# Varying a nanobody against a DUF6980 protein

A phenylalanine on a helix, with acidic residues close by, marked the site studied here on the DUF6980 domain-containing protein of Frankineae bacterium MT45. All structures and effects described were computed by prediction, and none was measured.

Target sequence: MSDEPPHMCEGMARALADLDVPVLYFDRFREYSIRVEDGGSASLAIEYCPFCGIELPSSLRVQWFDRLDQLGLEPESSALPLDLRTGAWWRRPPEPSGR

Starting nanobody: QVQLVESGGGLVQAGGSLKVSCAASGRTKYIEIMAWFRQAPGKEREFVSGISKDGRTDYADSVKGRFTISRDNTKNTVSLQMDSLKPEDTAVYYCAASLGNFYNLDRENRYNYWGQGTQVTVSS

Each chain is numbered sequentially, without an antibody numbering scheme. The binder's CDR1 lay against that phenylalanine, target Phe65, while CDR3 ran along the target loop from Ser41 to Glu47. Each step changed the binder and was compared with the incumbent, the best design so far.

## The helix face and the serine loop

Step 1 made K29H+Y30E in CDR1. Lys29 had grazed target Glu76, while Tyr30 packed on target Phe65 and Pro75 and hydrogen-bonded to Glu74 and Glu76. The variant was predicted to bind much more weakly. It could not be placed with confidence, perhaps because an acid had replaced a ring in already acidic surroundings.

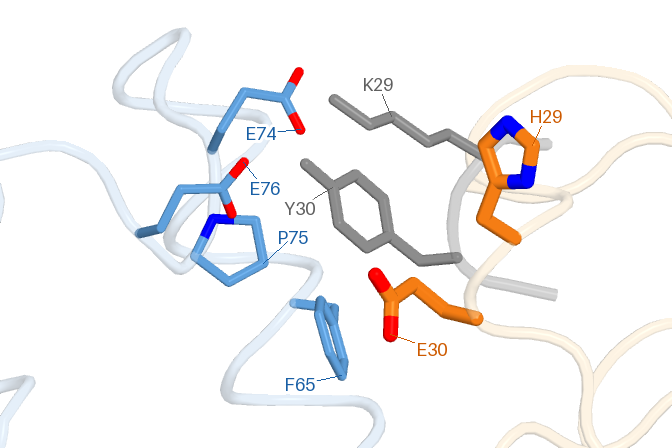
K29H+Y30E near target Phe65, Glu74, Pro75 and Glu76, with old side chains gray, new ones orange and target residues blue. Throughout, dashed lines are the polar contacts of just the one model drawn; only those that persist from model to model count as bonds in the text.

Step 2 tried N101D+Y113E in CDR3. Asn101 had hydrogen-bonded to target Ser41, packed on Ala42 and paired backbones with Ser43; Tyr113 had brushed target Val62 and Asp66. This pair came out far behind in the prediction. No reliable pose emerged, though repulsion between Glu113 and target Asp66 was one possible cause.

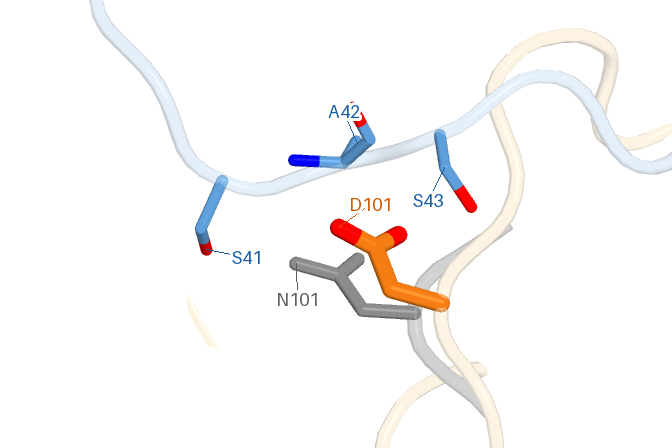
N101D, laid onto the earlier pose, beside target Ser41, Ala42 and Ser43.

Step 3, Y30W+Y103L, replaced both CDR1's tyrosine on target Phe65 and CDR3's Tyr103, which had packed on target Val36, Ala42 and Leu44 and paired backbones with Ser43. The changes were predicted to be deleterious. Trp30 kept the packing without the hydrogen bonds, Leu103 only skimmed the target, and the pose shifted, moving binder Asn101's backbone pairing to target Ala45. Leucine probably covered the patch less well than a ring.

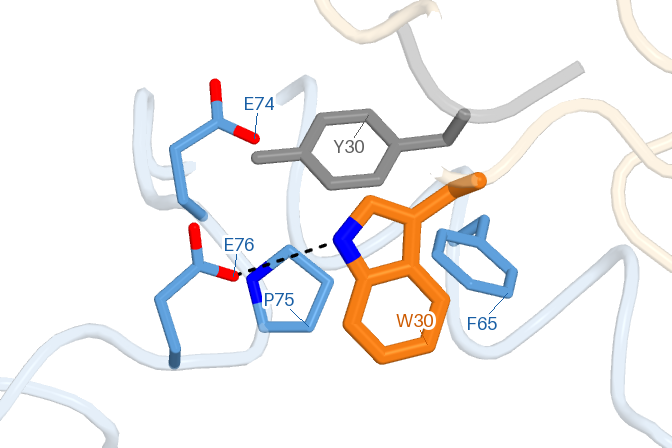
Y30W with target Phe65, Glu74, Pro75 and Glu76.

Step 4 introduced N101V+N109H, replacing the CDR3 asparagines that hydrogen-bonded to target Ser41 and Glu47, respectively. Predicted binding was far weaker. The pose was uncertain, but valine has no polar side-chain group to offer a serine.

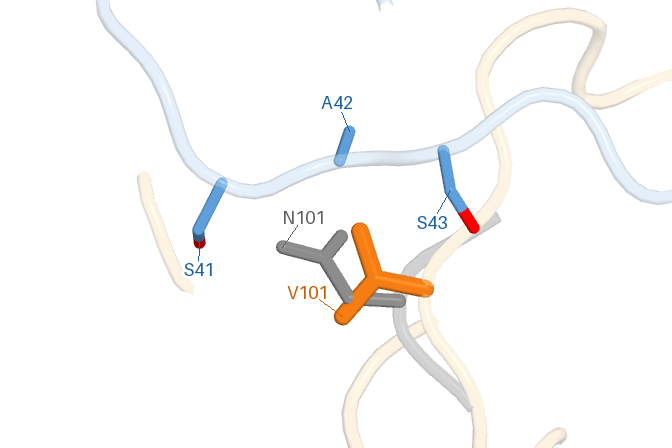
N101V, laid onto the earlier pose, near target Ser41, Ala42 and Ser43.

Step 5 combined R27E+Y103V+N109R+N112G. CDR1's Arg27 had packed on target Phe65, formed salt bridges with Asp69 and Glu74, and hydrogen-bonded to Leu73's backbone. In CDR3, Tyr103 had covered target Leu44, Asn109 had bonded to Glu47, and Asn112 had rested on Val62. The combination was predicted to be strongly deleterious. With no dependable pose, the charge reversal at 27 and the smaller side chains at 103 and 112 all remained suspects.

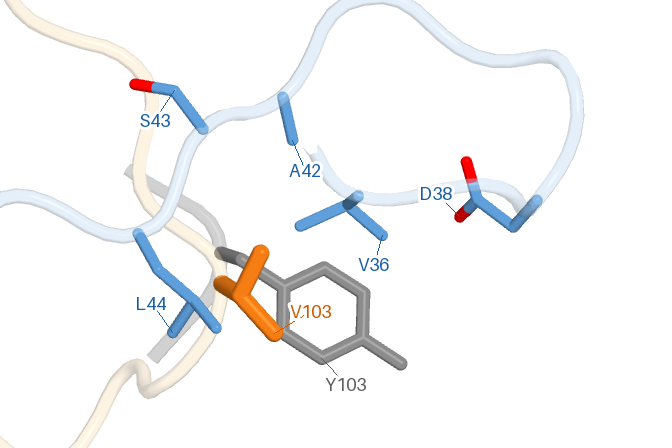
Y103V, laid onto the earlier pose, near target Val36, Ala42 and Leu44.

## The middle of CDR3 and the flanking CDR1

Step 6 rewrote CDR3 with G100L+N101P+F102N+N104R. Gly100 and Asn104 had lightly touched target Arg61 and Leu44, respectively; Asn101 had paired with target Ser43, and Phe102 had packed on target Glu31 and Ala45. The variant fell far behind in the prediction. Its placement was unresolved. Proline lacks a backbone NH and restricts loop shape, so it may have disrupted the pairing.

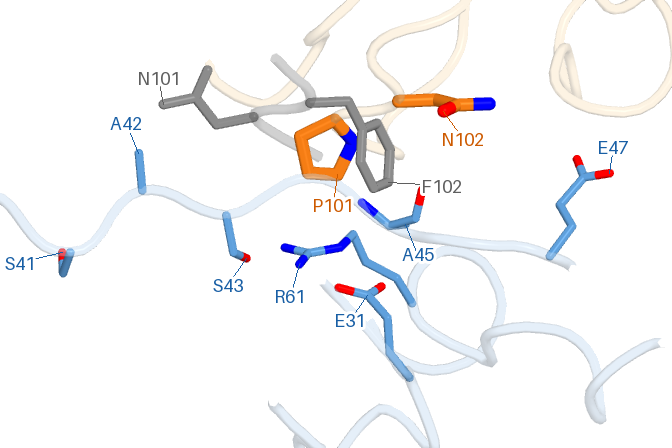
N101P+F102N near target Glu31, Ser41, Ser43 and Ala45.

Step 7 made G100R+N104E at the same lightly engaged positions near target Arg61 and Leu44. This design was predicted to bind much more tightly and became the incumbent. Arg100 packed on target Glu31 and Arg61 and formed a salt bridge with Glu31, while Glu104 found no lasting partner. Filling the space beside glycine with a long, charge-matched side chain probably outweighed the hydrogen bonds lost at binder positions 30, 109 and 110, although neither change was tested alone.

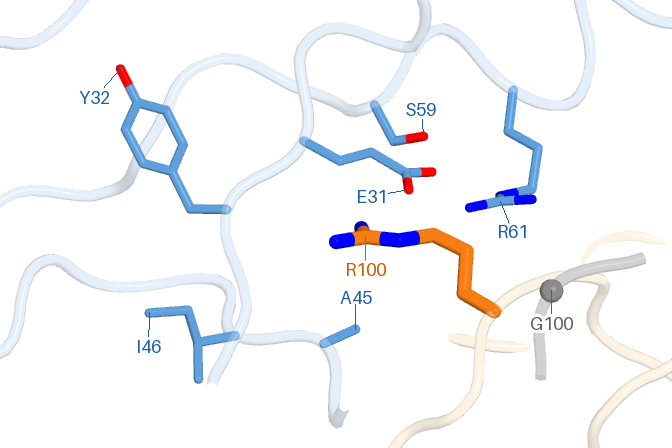
G100R among target Glu31, Tyr32, Ala45 and Arg61.

Step 8 applied R27W+Y30N to CDR1, where Arg27 had bridged target Asp69 and Glu74 and Tyr30 had packed on target Phe65 and Pro75. The predicted effect was strongly deleterious. No trustworthy pose resulted, plausibly because a complementary charge and a packing ring were removed together.

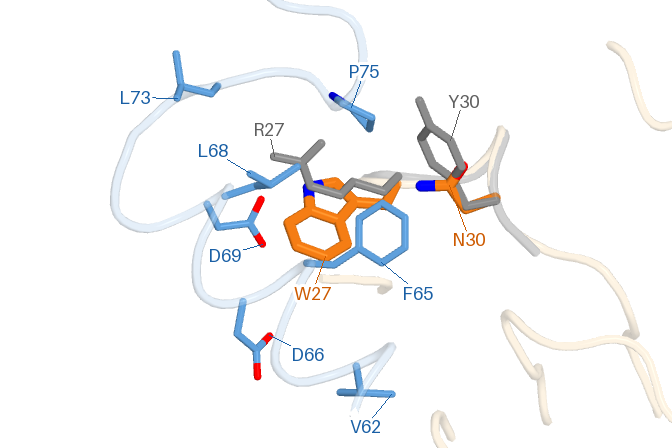
R27W+Y30N, laid onto the earlier pose, near target Phe65, Asp69, Leu73 and Pro75.

Step 9 tested F102Y+N112H in CDR3. Phe102 had rested on target Ala45, and Asn112 on target Val62. The pair came out ahead in the prediction and was carried forward. Tyr102 and His112 kept the same partners, so the contacts did not explain the gain.

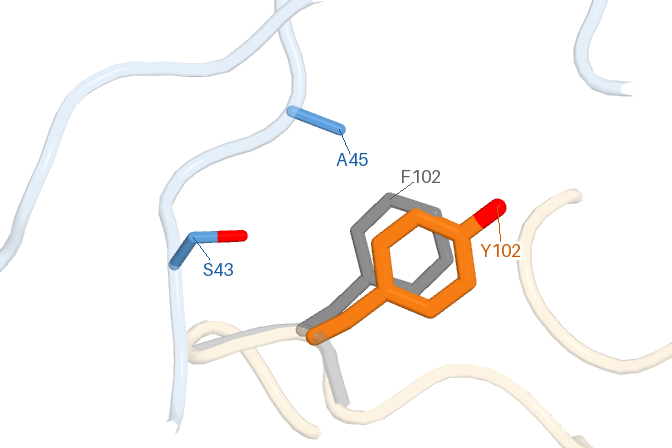
F102Y near target Ser43 and Ala45, with the old binder laid onto the new pose.

## The acidic rim

Step 10, R27S+R110K, replaced CDR1's arginine at target Asp69 and Glu74 and the CDR3 arginine that formed a salt bridge with target Glu47. The variant was predicted to bind more weakly. Lys110 preserved its bridge, whereas Ser27 hardly reached target Asp69, suggesting that lost length and charge at 27 mattered more.

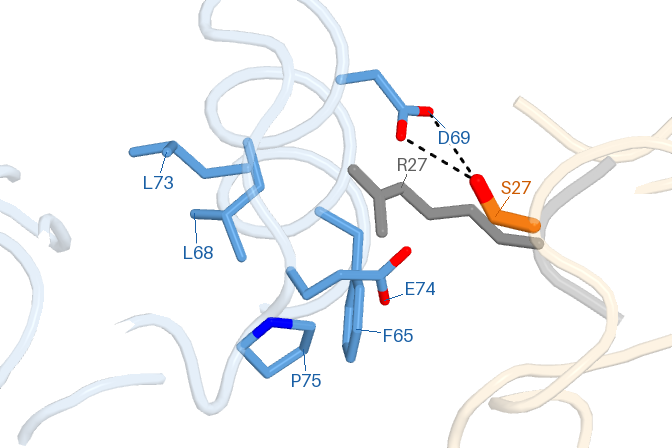
R27S near target Phe65, Asp69, Leu73 and Glu74.

Step 11 made N109Q+Y113R, at CDR3 residues that had only grazed target Glu47 and Val62, respectively. It came out behind in the prediction. Gln109 had no stable contact. Arg113 gained a salt bridge with target Asp66, but binder Arg100 left target Arg61 and binder Asn101 lost its bond to target Ser41. The new bridge may not have repaid that rearrangement.

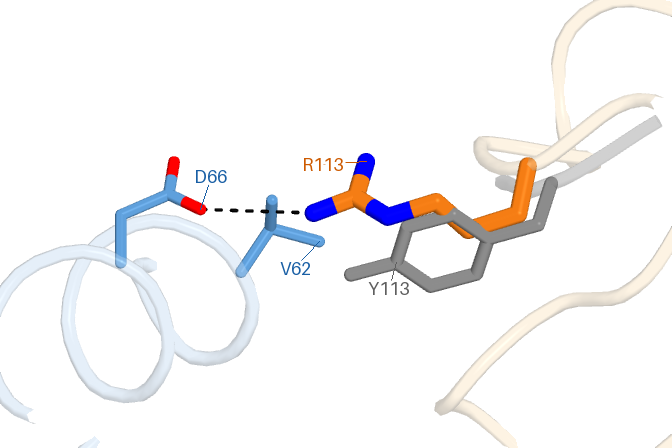
Y113R with target Val62 and Asp66.

Step 12 introduced Y30K+Y113K, replacing the tyrosine packed on target Phe65 and Pro75 and the one skimming Val62. Much weaker binding was predicted. Lys30 and Lys113 formed salt bridges with target Glu76 and Asp69, respectively, but the pose shifted and binder Arg27 lost its packing too. Charge pairs, which must compete with water, apparently could not replace the lost packing.

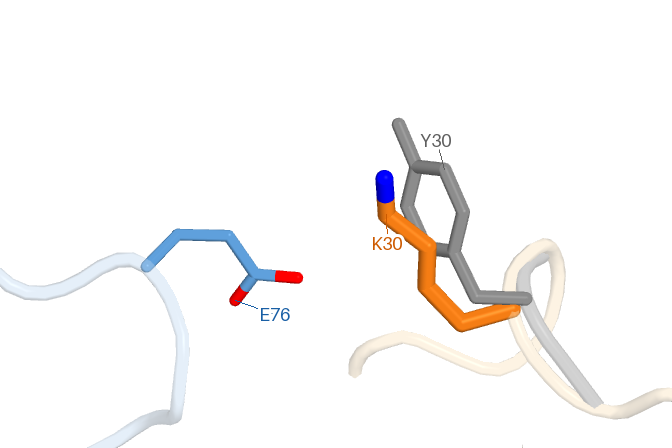
Y30K near target Glu76, with the old binder laid onto the new pose.

## Around target Arg61 and Val62

Step 13 tried R100W+Y113M. Arg100 had bridged target Glu31 and hydrogen-bonded to Tyr32's backbone, despite lying near the like-charged Arg61; Tyr113 had brushed target Val62. The changes were predicted to be strongly deleterious. Trp100 packed broadly and hydrogen-bonded to target Glu31, while Met113 made no persistent contact. Bulk seemed a poor substitute for the positive charge at 100.

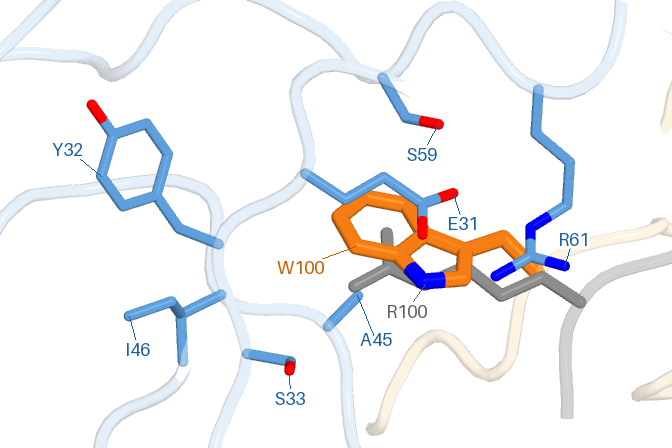
R100W among target Glu31, Ala45, Ser59 and Arg61.

Step 14 made Y30F+H112G. Tyr30 had added a hydrogen bond with target Glu76 to its packing, and His112 had leaned on target Val62. The prediction put this variant far behind. Without a credible pose, the missing hydroxyl could not be separated from glycine's lost packing and added flexibility.

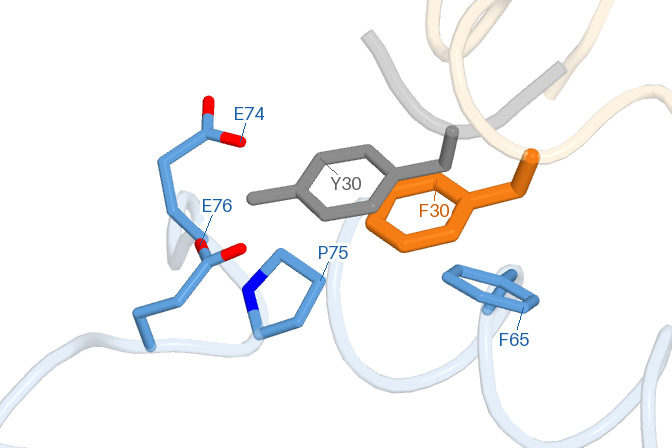
Y30F near target Phe65, Glu74, Pro75 and Glu76.

Step 15 paired R56M+L99Y. CDR2's Arg56 had just touched target Ala42, and CDR3's Leu99 had packed on target Arg61 and Phe65. Predicted binding weakened sharply. Met56 stayed clear of the target and Tyr99 also reached target Val62, but neighboring Arg100 lost its packing on target Glu31 and its bond to Tyr32. The larger ring may have pushed the loop out of place.

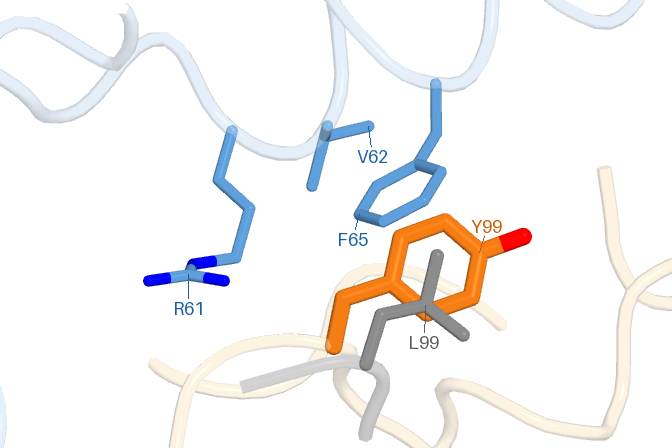
L99Y against target Arg61, Val62 and Phe65.

## Across the helix, loop and strands

Step 16 combined R27K+Y103F+N109A+Y113N. Arg27 had bridged target Asp69 and Glu74, Tyr103 had covered target Val36, Ala42 and Leu44, and the other two had made only glancing contacts. The set was predicted to be deleterious. Lys27 lost the bridge to target Glu74, Phe103 packed only on target Leu44, and Ala109 and Asn113 had no steady partners. Backbone pairing with target Ser43 also disappeared, suggesting that even conservative changes could loosen the fit.

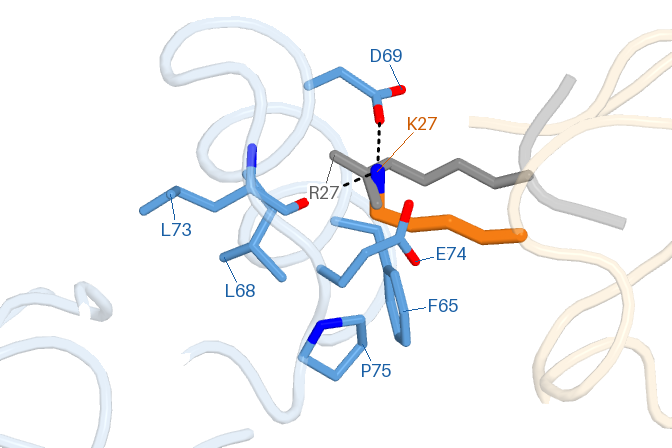
R27K near target Phe65, Asp69, Leu73 and Glu74.

Step 17 made D58E+N101D+N109K+R110Y. CDR2's Asp58 had lacked a steady contact, Asn101 had engaged target Ser41 to Ser43, Asn109 had grazed target Glu47, and Arg110 had bridged it. The variant was predicted to bind more tightly and became the incumbent. Asp101 kept the old contacts and added a hydrogen bond to target Ala42's backbone, as suits a carboxylate facing a backbone NH. Lys109 took over the bridge to target Glu47, Tyr110 skimmed target Ala45, and Glu58 remained unengaged. No single change could be credited, but the failure in step 2 now seemed more likely due to Y113E or the different background than to N101D itself.

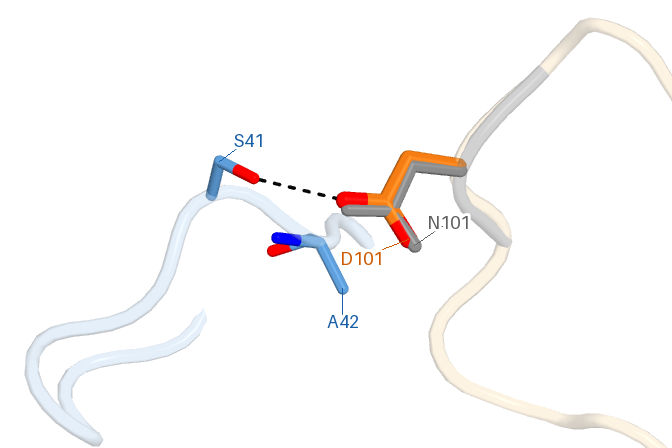
N101D beside target Ser41 and Ala42.

Step 18 tested R27M+R100T, replacing the arginines that bridged target Asp69 and Glu74 in one case and Glu31 in the other. It came out far behind in the prediction. Met27 packed on target Phe65, Thr100 hydrogen-bonded to target Glu31, and binder Asp101 lost hold of target Ser41 and Ala42. Neutral side chains probably served these acidic sites poorly.

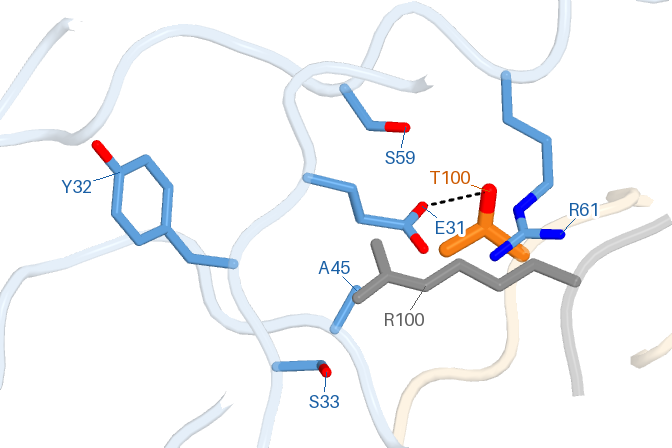
R100T near target Glu31, Tyr32 and Arg61.

## What the target wants

The best design overall came from step 17. It carried D58E+G100R+N101D+F102Y+N104E+N109K+R110Y+N112H and was predicted to bind much more tightly than the start, with a confidently modelled interface.

Final nanobody: QVQLVESGGGLVQAGGSLKVSCAASGRTKYIEIMAWFRQAPGKEREFVSGISKDGRTEYADSVKGRFTISRDNTKNTVSLQMDSLKPEDTAVYYCAASLRDYYELDREKYYHYWGQGTQVTVSS

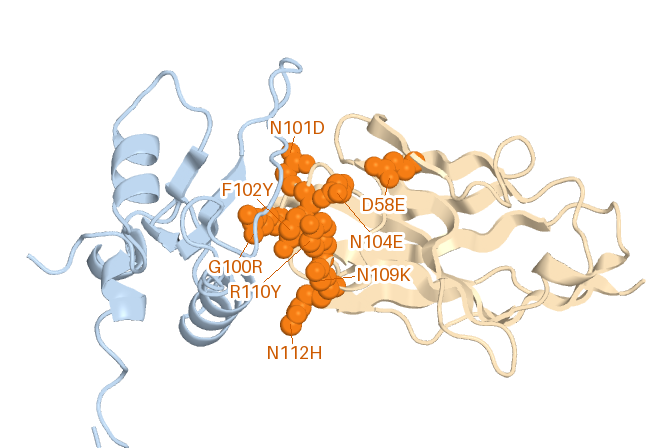
The final complex, with the target pale blue, the binder pale orange and side chains that differ from the start as orange spheres.

Because changes always came in groups, preferences at single positions are inferences. The predictions favor long, positive side chains facing the target's acids: binder Arg27 at Asp69 and Glu74, Arg100 at Glu31, and a basic residue at 109 or 110 for Glu47.

For packing, they favor binder Tyr30 on target Phe65 and Pro75, with its hydroxyl available to Glu76, and a modestly sized Leu99 against target Arg61 and Phe65. Along the target loop, they favor a small polar residue such as aspartate at binder position 101, an aromatic ring at 102 and tyrosine at 103, with backbone pairing to target Ser43 intact. Binder His112 covers target Val62.

The predictions argue against removing the charge at binder positions 27 or 100, replacing the tyrosines at 30 or 103, and putting valine or proline at 101. They also disfavor glycine at 112 and adding salt bridges from 113 at the expense of existing packing.